User: How can a nanobody grip a surface where greasy side chains on β-strands lie beside charged loops? It has to cover the nonpolar groups without stranding polar ones away from water. The target is the Ig-like V-type domain of the horse T-cell surface antigen CD2.

Target sequence: KKNITILGALERDINLDIPAFQMSEHVEDIQWSKGKTKIAKFKNGSMTFQKDKTYEVLKNGTLKIKHLERIHEGTYKVDAYDSDGKNVLEETFHLSLLE

Starting nanobody: QVQLQESGGGLVQAGGSLRLSCAASGSTISSYIVGWYRQAPGKEREFVAAILPDGSTYYADSVKGRFTISRDNAKNTVYLQMNSLKPEDTAVYYCAVFRSSSNYLVYWGQGTQVTVSS

Backbone model:
Amino acid sequence: KKNITILGALERDINLDIPAFQMSEHVEDIQWSKGKTKIAKFKNGSMTFQKDKTYEVLKNGTLKIKHLERIHEGTYKVDAYDSDGKNVLEETFHLSLLE
Amino acid sequence: QVQLQESGGGLVQAGGSLRLSCAASGSTISSYIVGWYRQAPGKEREFVAAILPDGSTYYADSVKGRFTISRDNAKNTVYLQMNSLKPEDTAVYYCAVFRSSSNYLVYWGQGTQVTVSS
């Protein structure tokens, strides 16, 4: 089920919303990556890492990518973990860009 | 639920033209972002062209000036006119619909083979 394809546009923002996901008190960590590179982390209600200011993790776990450039095209992955360190969610997104 | 059927693929000599059709059923195609993608053997699926509900069109750099996407609302169909075809355009071509509110993919078509011979 998993490879969600999203179509964004250069110079605009995009939200990578996690389908059917609800942030709960049992979710401690959310990590977003692009390819093999970690790009943002959200722990206990606040962002603890962002690769640069274009990446923002919203309170509901959504990754917002601001001011899209061609370098943002590609495959993104989100992992969520509970307080025991168990991976409770994994989704993969493929972002294609319109010019 | 929307469904898509591609047609119009085939074998053509380099420099020739083909027109692909993506006929929609189950929903009105004009309410979606409609994209064409292609996948050559051993490669990942790549974006080719898109048309938005407002009629705006977009193209990958590799096809600009050669391919034209259009929509016929009366026939509930999106077309890809492919001119000046090159062997590098050989691929299975897929149409896809994206929800205009979220830009998320809803449905892939089955695909149609385009083969360009030298």

Advisor: The structures and binding effects discussed here are inferred by computation, not observed. Each design is compared with the reference, the best design so far. Numbering runs sequentially along each chain, with no antibody scheme, and all mutations are in the binder.

User: What does I33P+Y58I+Y104T do, with one mutation in each CDR?

Advisor: Predicted binding is reduced. Neither this design nor the starting nanobody can be placed reliably on CD2, so contacts cannot explain the difference. The start remains the reference.

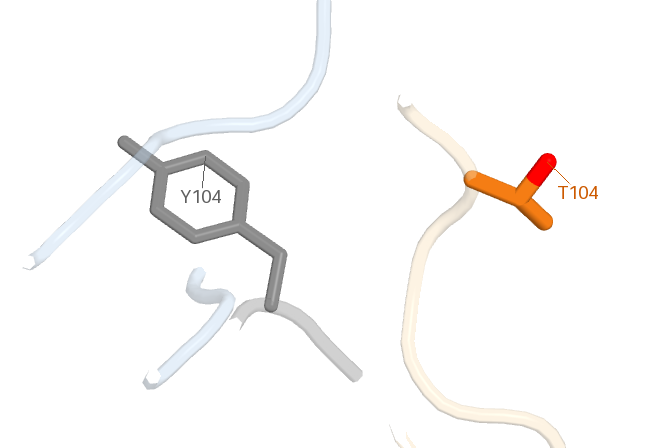
Y104T, with the old binder laid onto the new pose; close-ups show old side chains in gray, new ones in orange and target residues in blue, though none is near enough here. Each close-up shows one of several predicted models, with close polar atoms joined by dashes; the text follows the consensus of the predictions, so the two can differ.

User: And Y58F+Y104R, in CDR2 and CDR3?

Advisor: The modelled interface improves, and this becomes the reference. A defined pose appears. Binder F58, lacking tyrosine's hydroxyl, rests against target L98 and E99. Binder R104 lies across target I4, I6 and P19 and hydrogen-bonds to the backbone of target D17. Arginine's hydrocarbon stem and polar tip plausibly suit this boundary between strand and loop, but neither mutation can be credited alone.

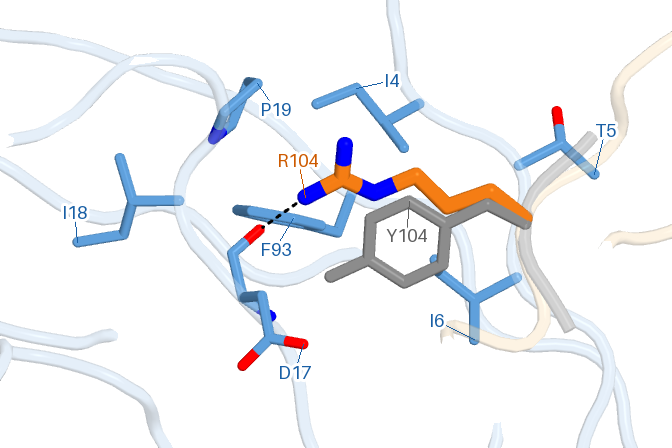
Y104R beside target I4, I6, D17 and P19.

User: How does F98T+N103I+L105G, all in CDR3, compare?

Advisor: It is strongly disfavored by the calculation, with no dependable pose. In the reference, binder F98 covers target L7, while binder N103 and L105 form backbone hydrogen bonds with target L7 and T5 respectively, much like a neighboring β-strand. Threonine offers less nonpolar surface, and glycine loosens the chain and removes the side chain lying against target T5. Either could undermine that pairing, as could the isoleucine.

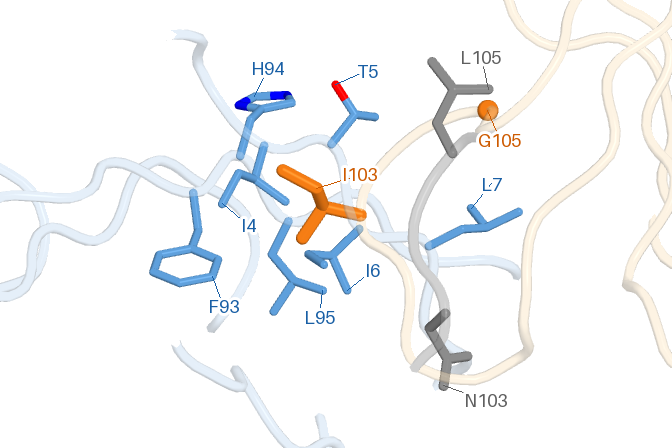
N103I and L105G, laid onto the reference pose, near target T5, I6 and L7.

User: What about A50I+N103S, in CDR2 and CDR3?

Advisor: Predicted binding is greatly reduced, and the pose becomes uncertain. Binder A50 sits against target L98, where isoleucine may be too bulky. Binder N103 contacts target I14 and, beyond the backbone pairing, hydrogen-bonds through its side chain to the backbone of target L7. Serine is polar too, but may not reach.

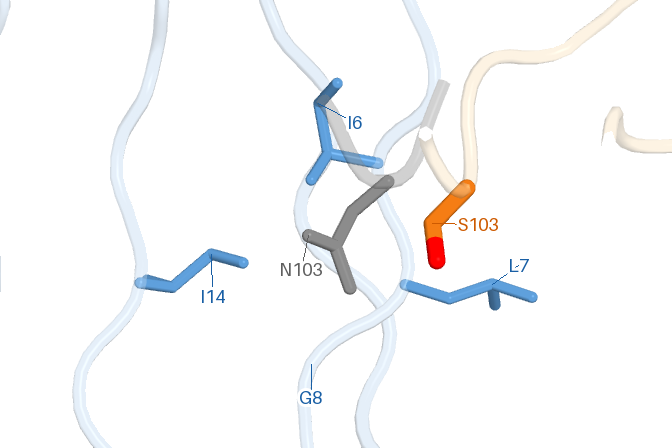
N103S near target L7, G8 and I14.

User: Suppose the design is A50M+L52G+N103Y?

Advisor: The modelled interface deteriorates sharply, leaving no reliable placement. Binder L52 only grazes target R12 and L98, so glycine sacrifices little direct contact, although it may loosen CDR2. Methionine could crowd target L98, and tyrosine puts a large ring where the asparagine amide meets the target backbone.

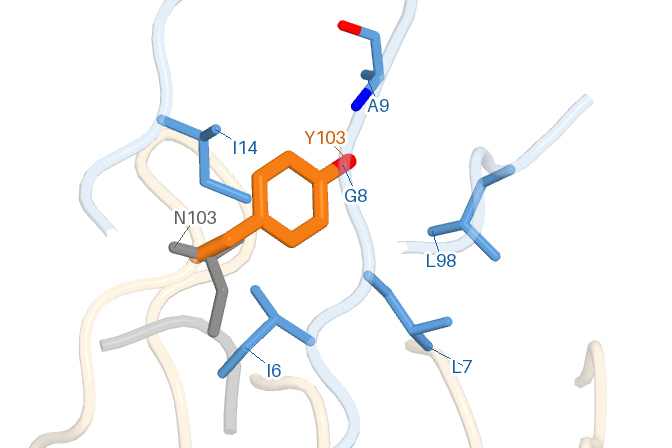
N103Y with target L7, A9, I14 and L98.

User: What happens with F58M+F98Y?

Advisor: This pair is predicted to diminish binding severely, and no clear pose remains. Methionine replaces the flat ring against target L98 and E99 with a flexible chain. Tyrosine adds a hydroxyl to the ring on target L7, which would be costly if buried without a partner. Either could be responsible.

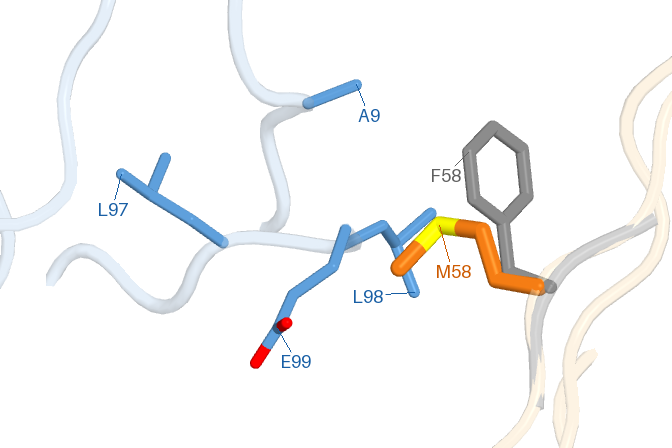
F58M, laid onto the reference pose, by target A9, L98 and E99.

User: And F98W+N103F?

Advisor: The calculation strongly disfavors it and cannot settle on a pose. Tryptophan may outgrow the space beside target L7, while phenylalanine at binder position 103 cannot supply asparagine's side-chain hydrogen bond. Extra hydrophobic surface is useful only where it fits.

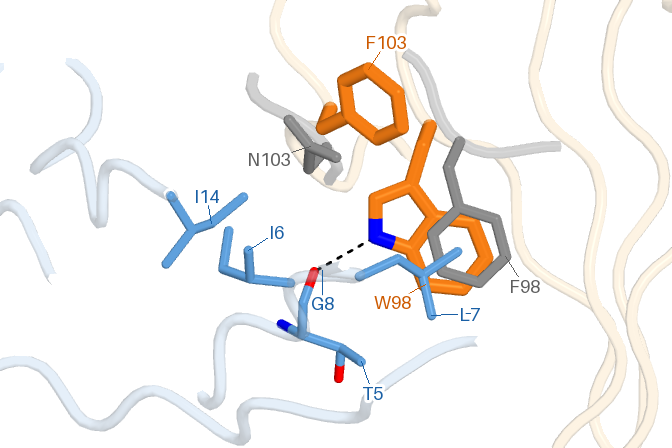
F98W and N103F around target T5, L7 and I14.

User: How does L52M+F98L fare?

Advisor: Predicted binding is much reduced, and the placement is unreliable. Both positions stay hydrophobic. Binder L52 has only glancing contacts, whereas F98 lies against target L7, so losing the aromatic ring is the likelier cause, though that is not isolated.

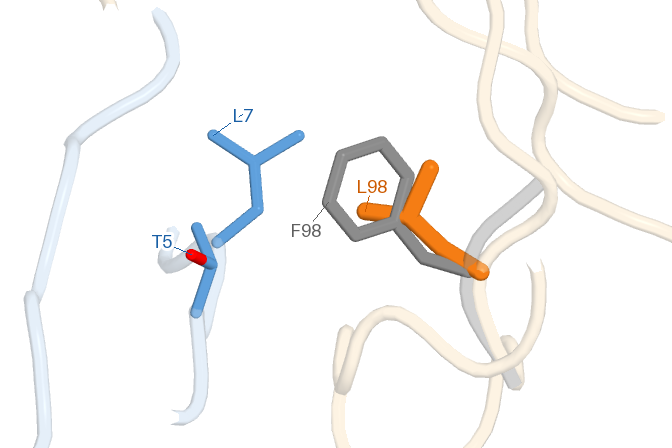
F98L next to target T5 and L7.

User: What of I33F+N103A, in CDR1 and CDR3?

Advisor: The modelled interface deteriorates greatly and loses its defined pose. Binder I33 just brushes target L7, and a ring there may crowd its neighbors. Alanine at binder position 103 could still pair through its backbone, but lacks the amide and offers less to target I14.

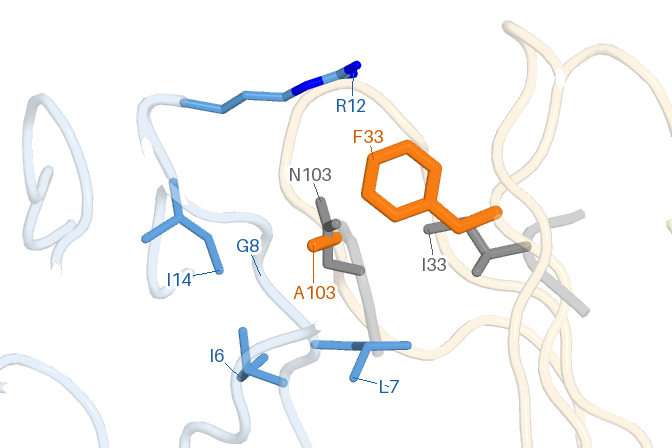
I33F and N103A near target L7, R12 and I14.

User: What does L52M+R104V do?

Advisor: It is predicted to diminish binding, although the pose survives. Binder M52 grazes only target L98. Binder V104 keeps target I4 and I6 but gives up P19 and the hydrogen bond to D17, and a new contact between binder N103 and target L7 does not compensate. Since M52 is compatible with a pose here, suspicion grows that F98L caused the earlier collapse.

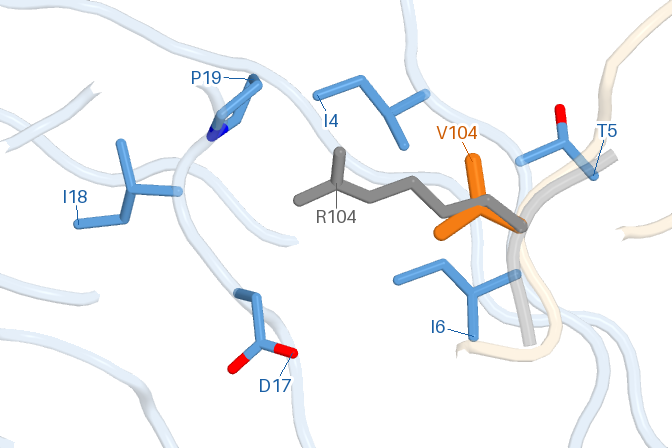
R104V beside target I4, I6, D17 and P19.

User: And S102P+R104S, both in CDR3?

Advisor: Predicted binding is reduced, and the pose shifts. Binder S102 skims target I6, N15 and D17, whereas proline skims only D17. Binder S104 contacts target I6, D17 and F93 and hydrogen-bonds to the backbones of N15 and D17. Binder I33, F98 and S100 also gain contacts, but N103 loses its hydrogen bonds to target L7 and its contact with I14. The new interactions seem a poor exchange for that strand pairing.

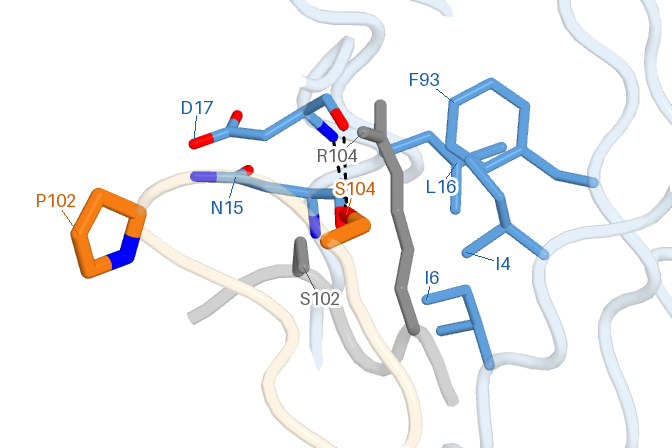
S102P and R104S near target I6, N15 and D17, with the old binder laid onto the new pose.

User: How about D54Y+F98V+R104N?

Advisor: It is heavily disfavored by the calculation, with no trustworthy pose. Binder D54 in CDR2 forms a salt bridge with target R12, which neutral tyrosine cannot keep. Valine offers target L7 less surface than phenylalanine, and asparagine is a short, polar partner for target I4 and I6. All three may contribute.

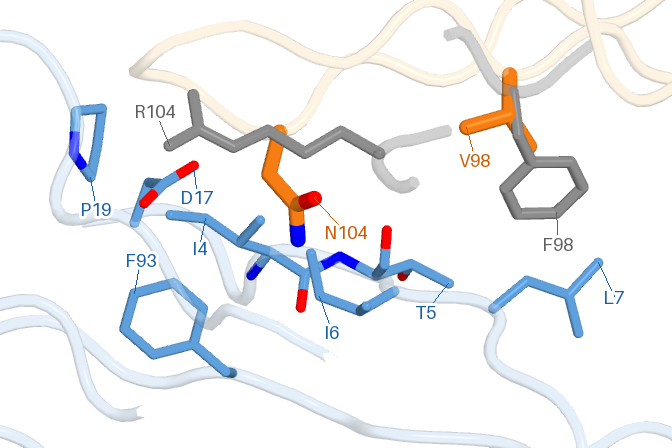
F98V and R104N, laid onto the reference pose, by target I4, I6 and L7.

User: What comes of T28S+L52F+R104F, spanning the three CDRs?

Advisor: Predicted binding is improved, and all three mutations pass into the new reference. Binder F52 settles against target L98, which leucine only grazed. Binder F104 loses arginine's hydrogen bond but covers target I4, I6, D17, P19 and F93, so a positive charge appears unnecessary there. Binder S56 gains a hydrogen bond to target R12, and binder F58 now reaches target A9. Binder position 28 has no lasting contact before or after. Better nonpolar packing is a reasonable explanation, though the contributions are not separated.

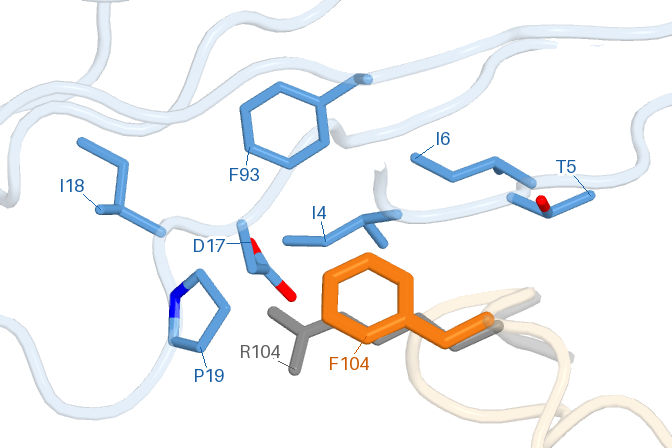
R104F among target I4, I6, D17, P19 and F93.

User: What does F58Y+F98I do on that background?

Advisor: The modelled interface deteriorates severely, and the pose is no longer defined. Tyrosine restores the starting hydroxyl on a ring that lies against target A9, L98 and E99, where it may lack room or a partner. Isoleucine also removes the ring from target L7, so the hydroxyl cannot be singled out.

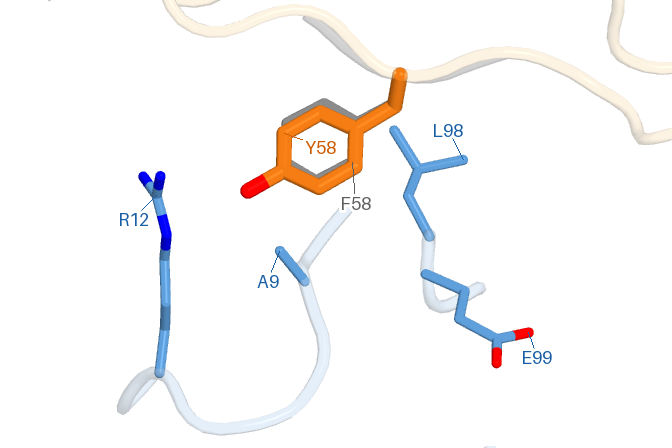
F58Y, laid onto the reference pose, near target A9, R12, L98 and E99.

User: And F58E+F98Y+N103I?

Advisor: Predicted binding is drastically reduced, with no credible placement. Glutamate puts a negative charge beside nonpolar target A9 and L98 and the like-charged E99. The other mutations add a hydroxyl near target L7 and remove the amide that bonds to its backbone, so both regions may suffer.

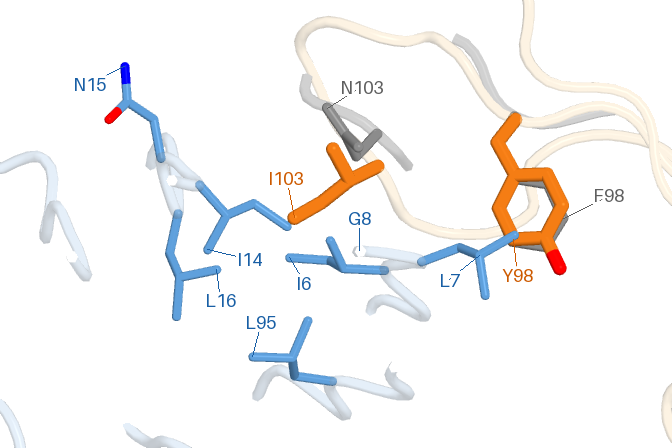
F98Y and N103I, laid onto the reference pose, by target L7, G8 and I14.

User: How does S100G+F104I, within CDR3, turn out?

Advisor: It is favored by the calculation and becomes the reference. The contacts do not explain why. Binder I104 keeps target I4 and I6 but drops D17, P19 and F93, and binder position 100 has no persistent contact as serine or glycine. Perhaps β-branched isoleucine steadies the extended backbone, or glycine eases a turn. Valine, also β-branched, appeared at 104 in a disfavored design, so branching alone is not a sufficient explanation.

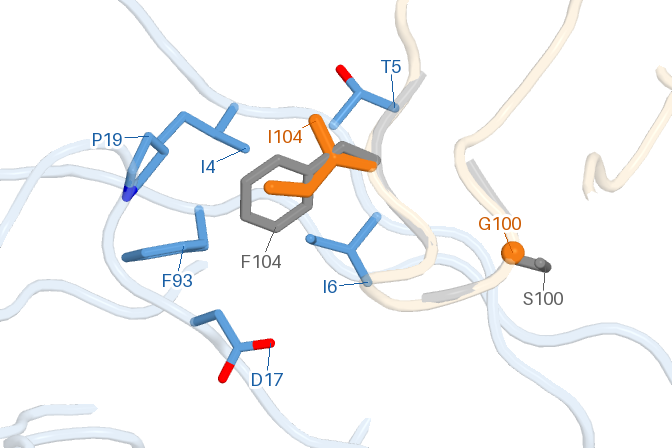
S100G and F104I with target I4, I6, D17 and P19.

User: What about F52Q+F58Y+I104R?

Advisor: The combination is predicted to diminish binding greatly, and the pose becomes indeterminate. Glutamine and tyrosine add polarity where two binder rings cover target L98, while arginine replaces the isoleucine on target I4 and I6. Because R104 was accommodated in an earlier reference, the CDR2 mutations are the stronger suspects. None is kept.

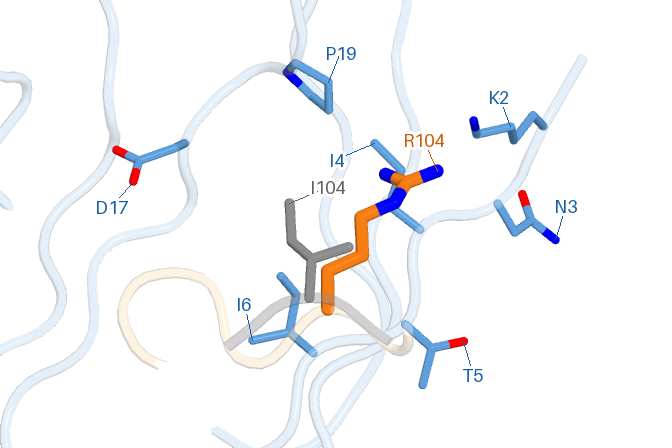
I104R, laid onto the reference pose, near target I4, I6, D17 and P19.

User: Which design is best overall?

Advisor: The one carrying T28S+L52F+Y58F+S100G+Y104I relative to the start. Its predicted binding is greatly improved, and its interface is modelled with confidence.

Final nanobody: QVQLQESGGGLVQAGGSLRLSCAASGSSISSYIVGWYRQAPGKEREFVAAIFPDGSTFYADSVKGRFTISRDNAKNTVYLQMNSLKPEDTAVYYCAVFRGSSNILVYWGQGTQVTVSS

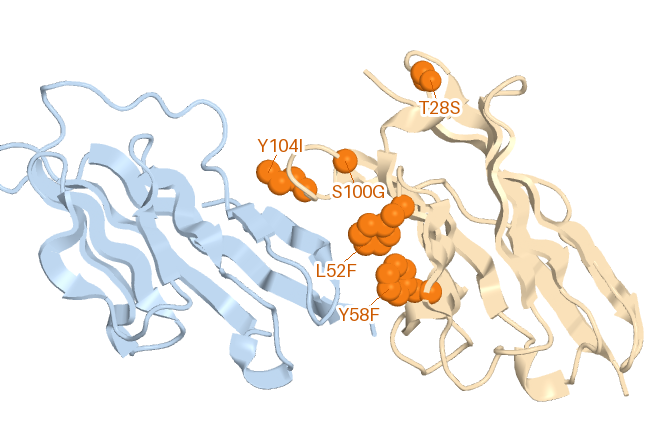
The whole final complex, with the target pale blue, the binder pale orange and side chains that differ from the start as orange spheres.

User: So what does this target want from a binder?

Advisor: The predictions favor a CDR3 that runs along the target strand, with binder N103 and L105 pairing with the backbones of target L7 and T5. Around that pairing they favor asparagine's amide at 103, phenylalanine at binder 98 over target L7, and a side chain at binder 104 that covers target I4 and I6. Isoleucine does so in the best design, although arginine and phenylalanine also serve.

They also favor a nonpolar cluster around target L98, built from binder F52, F58 and framework F47. Beside it, binder D54 and S56 meet target R12 with a salt bridge and a hydrogen bond.

The changes to avoid are added polarity in that cluster and replacement of binder F58, F98 or N103, even by similar residues. Every design that replaces one of those three loses its defined pose. Because the mutations always come in combinations, that is a consistent pattern in the predictions rather than proof for any single position.